# Substitutions in an antibody Fv against a Myxococcia nucleotidyltransferase domain

## The starting design

The starting design was an antibody Fv modelled against a nucleotidyltransferase domain-containing protein from Myxococcia. All structures and outcomes here are computed predictions, not assay results.

Target sequence: MTERQIRKAIAKVLAGFSAELRGVRVVLFGSRARGTARPRSDYDLGLLGSGRLDARLLFDIRDALERLPTLARFDVVDLGRSDEQFRSRVLEHAEVIFHA

Starting Fv: VH: EVQLQESGPSLVKPSQTLSLTCSVTGDSDSYVVSSWIRKFPGNKLEYMGYINIDGSTYYHPSLKSRISITRDTSKNQYYLQLNSVTTEDTATYYCARQVDEYWGQGTSVTVSS VL: DIVLTQSPATLSVTPGDSVSLSCRASQSVSFFLHWYQQKSHESPRLLIKYTKIRLSGIPSRFSGSGSGTDFTLSINSVETEDFGMYFCQQDHSHPYTFGGGTKLEIK

Predicted starting complex, target first:
Amino acid sequence: MTERQIRKAIAKVLAGFSAELRGVRVVLFGSRARGTARPRSDYDLGLLGSGRLDARLLFDIRDALERLPTLARFDVVDLGRSDEQFRSRVLEHAEVIFHA
Amino acid sequence: EVQLQESGPSLVKPSQTLSLTCSVTGDSDSYVVSSWIRKFPGNKLEYMGYINIDGSTYYHPSLKSRISITRDTSKNQYYLQLNSVTTEDTATYYCARQVDEYWGQGTSVTVSS
Amino acid sequence: DIVLTQSPATLSVTPGDSVSLSCRASQSVSFFLHWYQQKSHESPRLLIKYTKIRLSGIPSRFSGSGSGTDFTLSINSVETEDFGMYFCQQDHSHPYTFGGGTKLEIK
Repeated sequence: MTERQIRKAIAKVLAGFSAELRGVRVVLFGSRARGTARPRSDYDLGLLGSGRLDARLLFDIRDALERLPTLARFDVVDLGRSDEQFRSRVLEHAEVIFHA
Repeated sequence: EVQLQESGPSLVKPSQTLSLTCSVTGDSDSYVVSSWIRKFPGNKLEYMGYINIDGSTYYHPSLKSRISITRDTSKNQYYLQLNSVTTEDTATYYCARQVDEYWGQGTSVTVSS
Repeated sequence: DIVLTQSPATLSVTPGDSVSLSCRASQSVSFFLHWYQQKSHESPRLLIKYTKIRLSGIPSRFSGSGSGTDFTLSINSVETEDFGMYFCQQDHSHPYTFGGGTKLEIK
């Protein structure tokens, strides 16, 4: 799969969680968002809600992404739960890819 | 660099439908979240709604019965349709993307008989 | 709807002064508060996202602070290009809303 195909597939997976993601913004961060990604770079996804998210939701999303027909690796982080310094660094170059 | 440009009529008669186009250049993948915002006379801003990459939409409740946001990914364009306009819809209309980081120049629309 | 109240409505200053612009939300928006600048005949320009994150190319004299309901945009040593309108915006809860704006003008 190309990066464009992977990004579209990510959005399709996230759409399947629309009810659980109500009021949650999903961002792509890290090298993929900065435009410095190598072909083997991870896809780092951040979930940005008003409070803590259910850990089961993060697991289910990660599990669904890992089932995609690609060798790409996926990381899913609850940014509402992260410390402020980490969240600020992540969001500096983050790209919003979904909000329900 | 991403550039957005609004286009459409500058004058629309009351009860007609306002149709605007946002054309996006300089980025093939950056339109995953696309928004319309308007600024009324008197500097009041209103977030009208947005469309996700999967085609799902959110609309401001006051506009929900009259607004439609759609897209054509093959043309890298997205669209605003606002039905049954009144003089209160006179505003500058902006398209925007990525947490509203990128904005078009805006297009002034007057609703007048 | 979450109402964002900006104060003062107008702020008259001399270049070189340091200023603070206030935005107060009617209920908590956590850190989902953003600051825009708009000069005459231009589109809004995002300065600060998520309370305190300065966008690339925004001068370091701009900074944001606050949380919950009380937010501040600070401009350290105002320059002539800084005059214009400033808006806060929240995207914590639908409908997303803007403040009424603060006009920063030359004294």

Numbering runs sequentially along each chain. The heavy chain lay against the target's first helix (Arg4, Ala11, Ala15) and C-terminal segment (Val96 to His99). Light-chain Phe31, Phe32 and Tyr50 gathered around target Leu48, while light-chain Lys49 to Ile53 followed the target helix spanning Glu84 to Glu92. Light-chain Asp91 formed a salt bridge with target Arg25.

## Light-chain Phe32→Ile

Introduced into the starting design, Phe32→Ile was neutral for predicted binding and was not kept. The CDR-L1 ring had rested on target Leu48 and Gly49, while isoleucine made no lasting contact. Light-chain Phe31 gained contact with target Leu91, perhaps compensating.

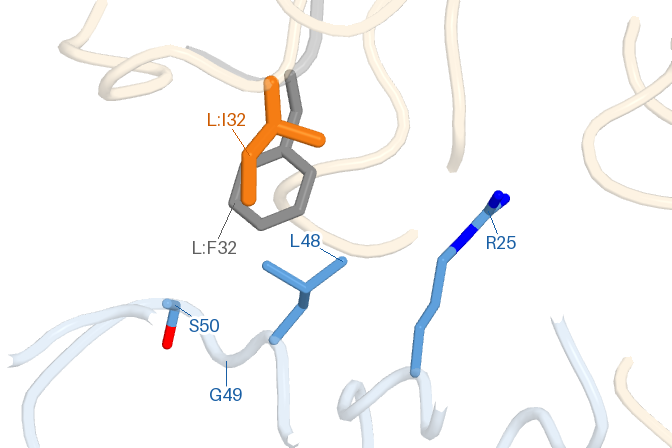
Light-chain Phe32→Ile near target Arg25, Leu48, Gly49 and Ser50, with the old side chain gray, the new one orange and target residues blue. Each close-up shows one of several predicted models, with close polar atoms joined by dashes; the text goes by what most predictions agree on, which may be fewer bonds.

## Light-chain His94→Trp

The His94→Trp candidate, modelled with the target, seemed no different as a binder and was set aside. This CDR-L3 histidine had only grazed target Ala100, and the larger tryptophan found no stable partner, suggesting a peripheral position.

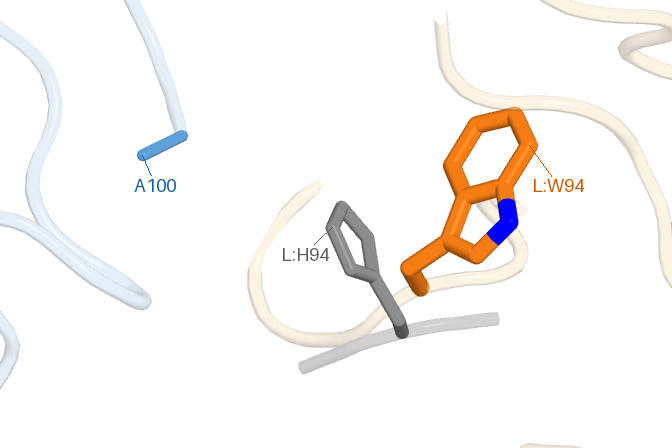
Light-chain His94→Trp near target Ala100.

## Light-chain Tyr50→Pro

Tyr50→Pro was likely a large setback. The CDR-L2 tyrosine had covered target Leu48 and Leu91, and with proline the complex could not be modelled reliably. Proline lacks the ring's reach and may also have distorted the loop.

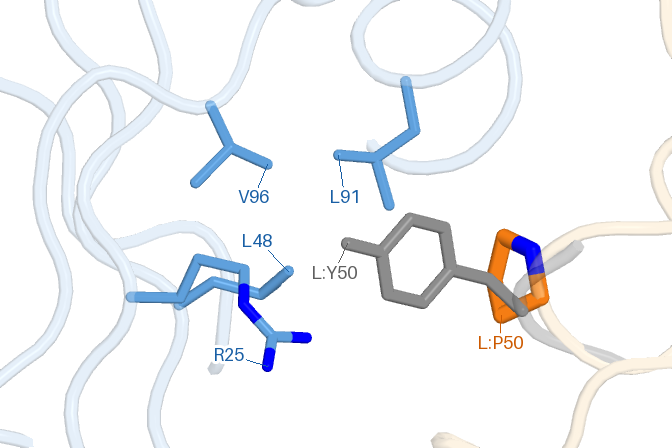
Light-chain Tyr50→Pro, laid onto the earlier pose, with target Arg25, Leu48, Leu91 and Val96.

## Heavy-chain Val33→Leu/Glu101→Asn

Together, Val33→Leu/Glu101→Asn improved predicted binding, and this candidate became the working design. In CDR-H1, Val33 had touched target His99. Leu33 instead lay against target Val96 and Ile97 and formed a backbone-to-backbone hydrogen bond with Val96, a natural way to engage a strand. Position 101 in CDR-H3 had no persistent contact before or after. The contacts pointed to leucine, but neither substitution was tested alone.

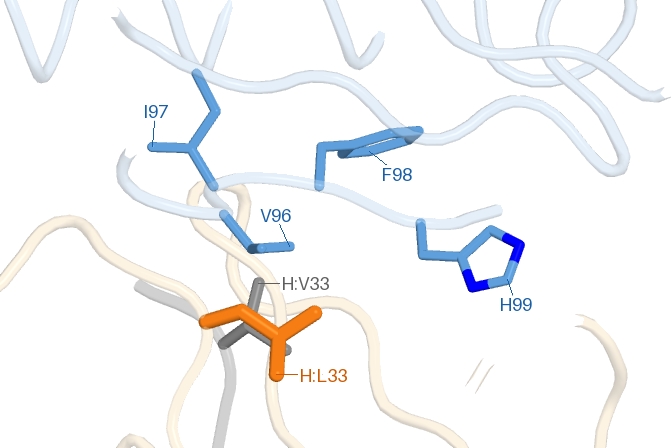
Heavy-chain Val33→Leu beside target Val96, Ile97, Phe98 and His99.

## Heavy-chain Gln98→Asp

Modelled in complex, the Gln98→Asp candidate appeared to bind more weakly. Neither residue at this CDR-H3 position engaged the target consistently, so any effect was probably indirect. Heavy-chain Ile53 lost contact with target Phe98, and heavy-chain Thr73 lost a hydrogen bond to target Arg4.

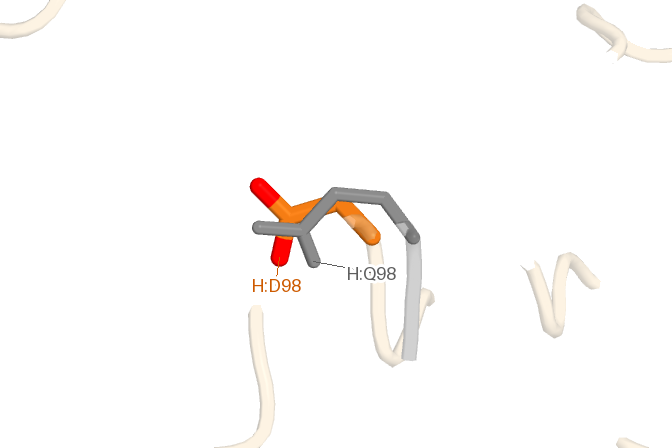
Heavy-chain Gln98→Asp, with no target residue close enough to draw.

## Heavy-chain Ser34→Trp/Gln98→Asp

Ser34→Trp/Gln98→Asp was likely a setback. Position 34 in CDR-H1 stayed clear of the target, but the pose shifted, and Asp98 now formed a salt bridge with target Arg25 and a hydrogen bond to target His99. Heavy-chain Asp29 traded its salt bridge with target Arg7 for one with Lys8. The new polar pairs did not rescue the aspartate.

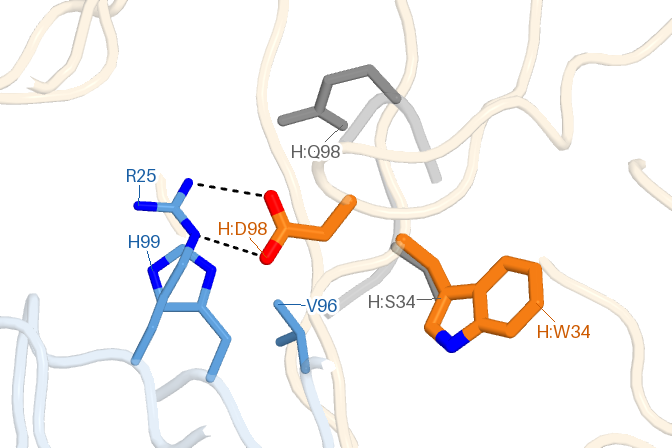
Heavy-chain Ser34→Trp/Gln98→Asp with target Arg25, Val96 and His99, the old binder laid onto the new pose.

## Heavy-chain Asp54→Leu

In the working design, Asp54→Leu was a large setback for predicted binding. The CDR-H2 aspartate had fitted against target Ala11, Ala15 and Phe98, whereas leucine only skimmed Ala15 and Ser18. Although the patch is nonpolar, it may need a compact side chain, or aspartate may support the loop's turn.

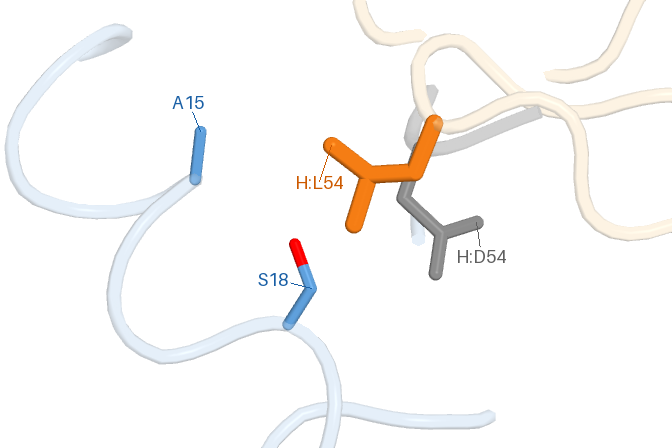
Heavy-chain Asp54→Leu with target Ala15 and Ser18, the old binder laid onto the new pose.

## Heavy-chain Asp100→Thr

The modelled Asp100→Thr candidate seemed a stronger binder and became the working design. The CDR-H3 aspartate had hovered near target Ala94 and Glu95, and threonine made no lasting contact. Removing a negative charge near Glu95 plausibly eased repulsion.

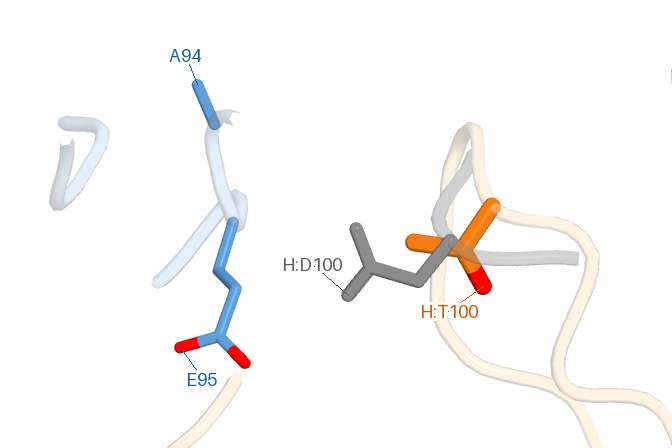
Heavy-chain Asp100→Thr near target Ala94 and Glu95.

## Heavy-chain Gln98→Asp, revisited

Gln98→Asp was likely a setback in the Thr100 background too. Both side chains merely brushed target Val96, so contacts did not explain the result. A charge near this nonpolar residue may be costly to shield from water.

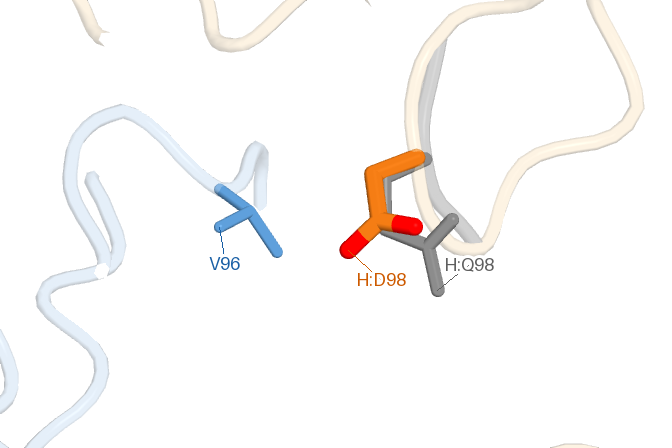
Heavy-chain Gln98→Asp near target Val96.

## Light-chain Tyr50→Glu

Introducing Tyr50→Glu sharply weakened predicted binding. Glutamate gave up the contacts with target Leu48 and Leu91 for a salt bridge to target Arg25, and the pose shifted. An ion pair was apparently a poor exchange for covering the leucines.

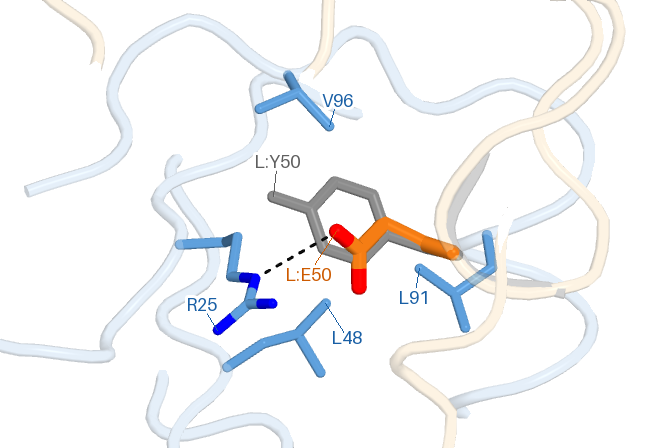
Light-chain Tyr50→Glu with target Arg25, Leu48, Leu91 and Val96, the old binder laid onto the new pose.

## Heavy-chain Val32→Asp

The Val32→Asp candidate was modelled as a much weaker binder. This CDR-H1 valine had sat loosely by target Arg7, Glu95, Val96 and Ile97. Aspartate placed a negative charge close to Glu95, and the probable repulsion showed how a lightly engaged position can still matter.

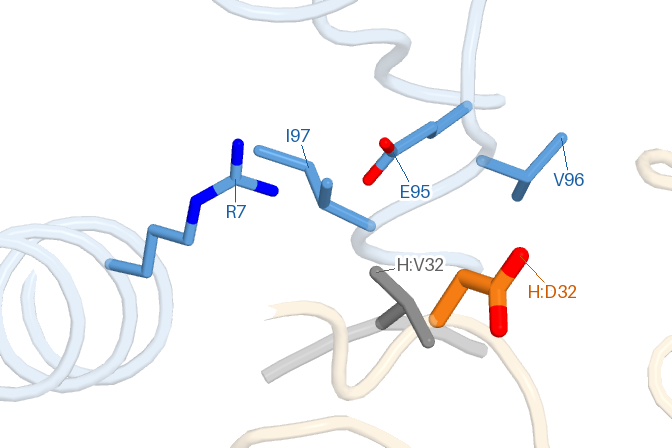
Heavy-chain Val32→Asp near target Arg7, Glu95, Val96 and Ile97.

## Heavy-chain Tyr31→Arg

Tyr31→Arg was likely a wash and was not kept. The CDR-H1 tyrosine had leaned on target Arg4, Arg7 and Lys8. Arginine retained the Lys8 contact but brought its positive charge near Arg4. Solvent exposure may have softened that repulsion.

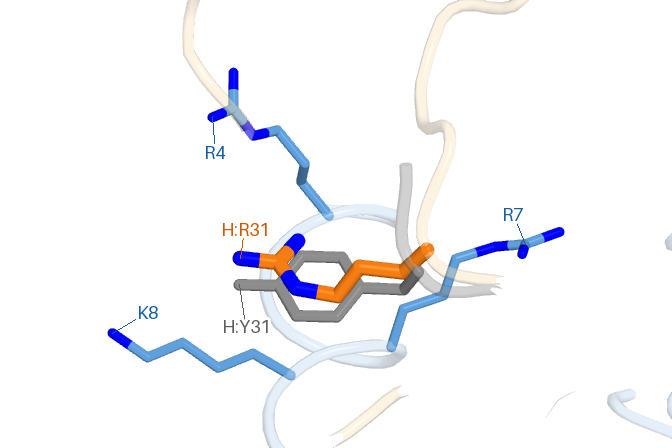
Heavy-chain Tyr31→Arg beside target Arg4, Arg7 and Lys8.

## Light-chain Lys52→Arg/Ile53→Asn

Introduced together, Lys52→Arg/Ile53→Asn set predicted binding back. Arginine preserved the CDR-L2 salt bridge with target Glu84. Isoleucine had spanned target Ser88, Leu91 and Glu92, while asparagine reached only Ser88, hydrogen-bonding to it. Lost nonpolar coverage was a plausible cause, though the substitutions were not separated.

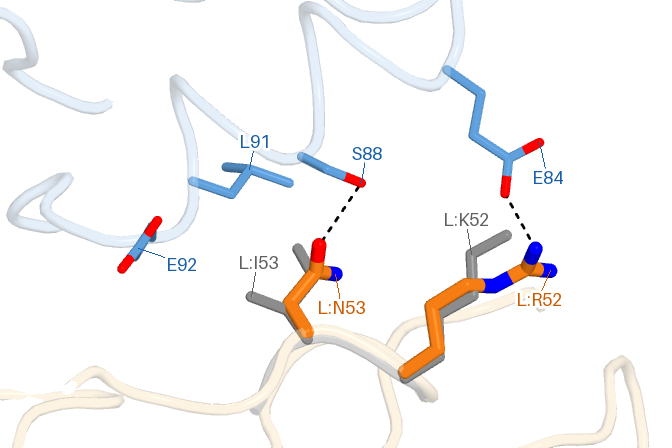
Light-chain Lys52→Arg/Ile53→Asn along target Glu84, Ser88, Leu91 and Glu92.

## Light-chain Phe31→Ser/Asp91→Phe

In the modelled complex, Phe31→Ser/Asp91→Phe seemed a far weaker binder. Serine lost the ring's contact with target Leu48. Phe91 kept the backbone hydrogen bond to target Arg25 but put a bulky, uncharged group where an acid had been. Either change could have been responsible.

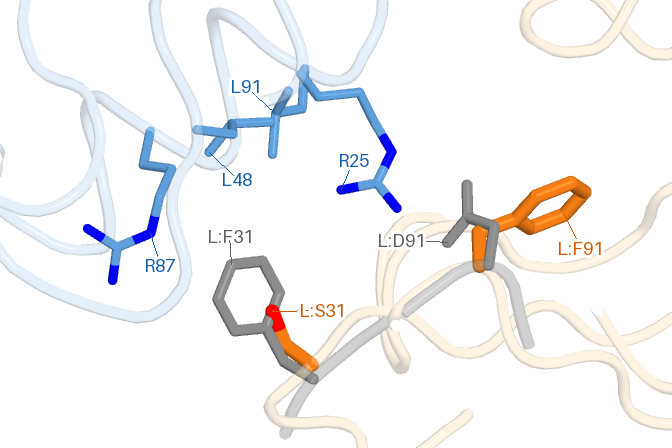
Light-chain Phe31→Ser/Asp91→Phe with target Arg25, Leu48, Arg87 and Leu91.

## Heavy-chain Leu33→Ile/Asn52→Ser

Leu33→Ile/Asn52→Ser was likely a major setback. Isoleucine lost the backbone hydrogen bond to target Val96 and the contacts from Val96 to Phe98, touching His99 as the original valine had. Serine in CDR-H2 still bonded to the His99 backbone but no longer reached Phe98. Branching next to the backbone may suit position 33 poorly, although serine could share the blame.

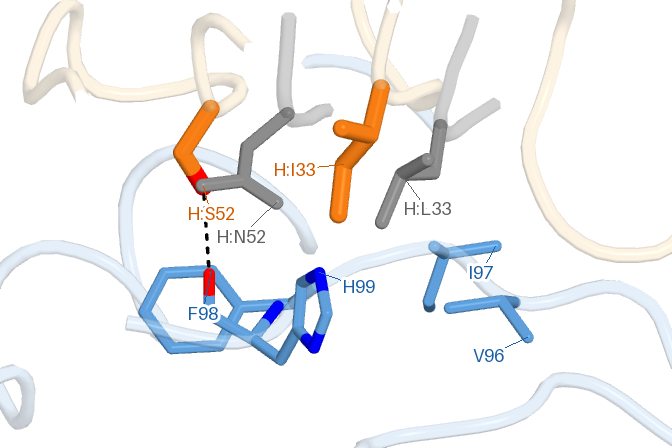
Heavy-chain Leu33→Ile/Asn52→Ser beside target Val96, Ile97, Phe98 and His99.

## Heavy-chain Val99→Ala/light-chain Tyr50→Leu

In this binder, heavy-chain Val99→Ala/light-chain Tyr50→Leu greatly weakened predicted binding. Val99 had no persistent contact, and alanine only grazed target Val96. Leu50 still touched target Leu48 and Leu91, so contacts alone did not explain the drop. A need for a broad aromatic ring would fit all the Tyr50 replacements, but alanine may also have contributed.

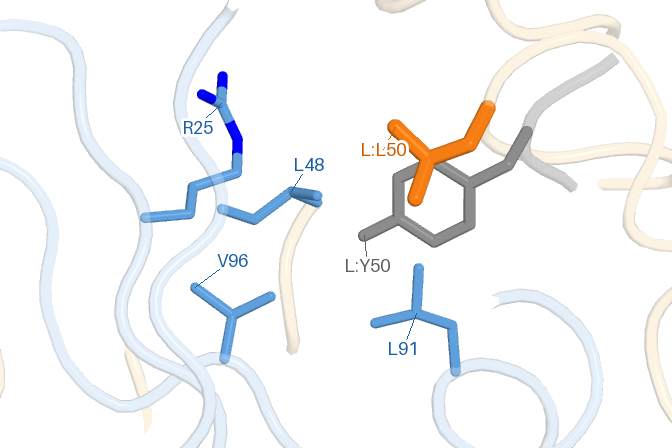
Light-chain Tyr50→Leu with target Arg25, Leu48, Leu91 and Val96.

## Heavy-chain Asp29→Ile

The Asp29→Ile candidate was modelled as a stronger binder and became the working design. The CDR-H1 aspartate had formed a salt bridge with target Arg7 but also lay near target Glu3. Isoleucine engaged neither, while heavy-chain Val32 settled against target Glu95. Relieved repulsion or a better-seated loop may have outweighed the lost salt bridge.

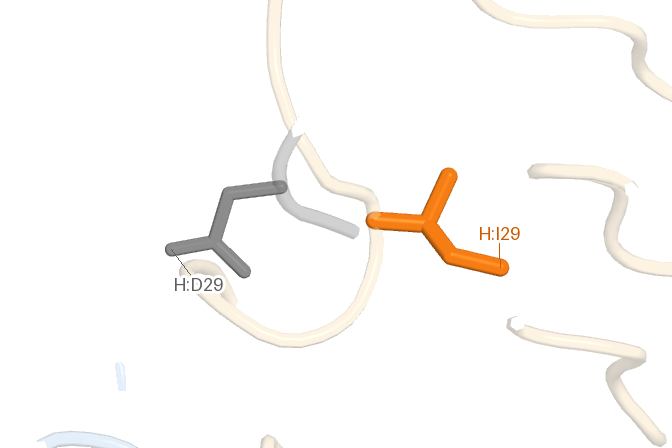
Heavy-chain Asp29→Ile, the old binder laid onto the new pose, with no target residue close enough to draw.

## The final design

The best design carried heavy-chain Asp29→Ile/Val33→Leu/Asp100→Thr/Glu101→Asn and an unchanged light chain. It was predicted to bind far better than the starting design, with a confidently modelled interface.

Final Fv: VH: EVQLQESGPSLVKPSQTLSLTCSVTGDSISYVLSSWIRKFPGNKLEYMGYINIDGSTYYHPSLKSRISITRDTSKNQYYLQLNSVTTEDTATYYCARQVTNYWGQGTSVTVSS VL: DIVLTQSPATLSVTPGDSVSLSCRASQSVSFFLHWYQQKSHESPRLLIKYTKIRLSGIPSRFSGSGSGTDFTLSINSVETEDFGMYFCQQDHSHPYTFGGGTKLEIK

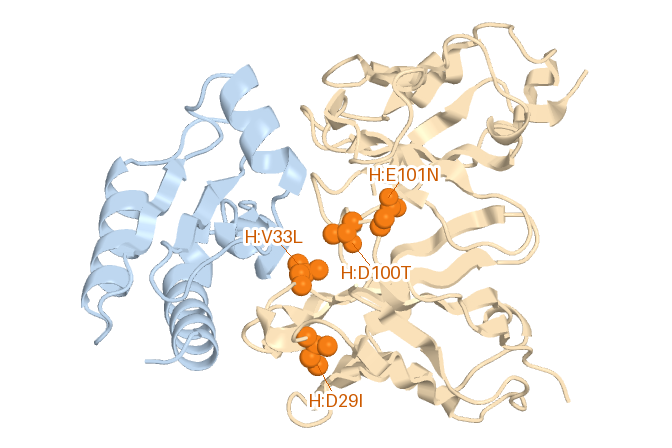
The final complex, with the target pale blue, the binder pale orange and side chains that differ from the start as orange spheres.

## What the target wants

Along target Val96 to His99, the predictions favored backbone hydrogen bonds backed by close packing: leucine at heavy-chain 33, supported by heavy-chain Tyr50, Asn52 and Ile53. They also favored the compact heavy-chain Asp54 over leucine against target Ala11 and Ala15.

Around target Leu48 and Leu91, they favored nonpolar cover, above all from light-chain Tyr50. Light-chain Phe31 and Ile53 also looked worth keeping, though each was changed only as part of a pair. Light-chain Lys52 and Asp91 supplied complementary charges for target Glu84 and Arg25. Light-chain 32 and 94 and heavy-chain 31 tolerated the substitutions tried.

The predictions favored uncharged residues at heavy-chain 29, 32, 98 and 100. They argued against adding acids near target Glu95 and Val96, and against trading nonpolar coverage for a new salt bridge or hydrogen bond.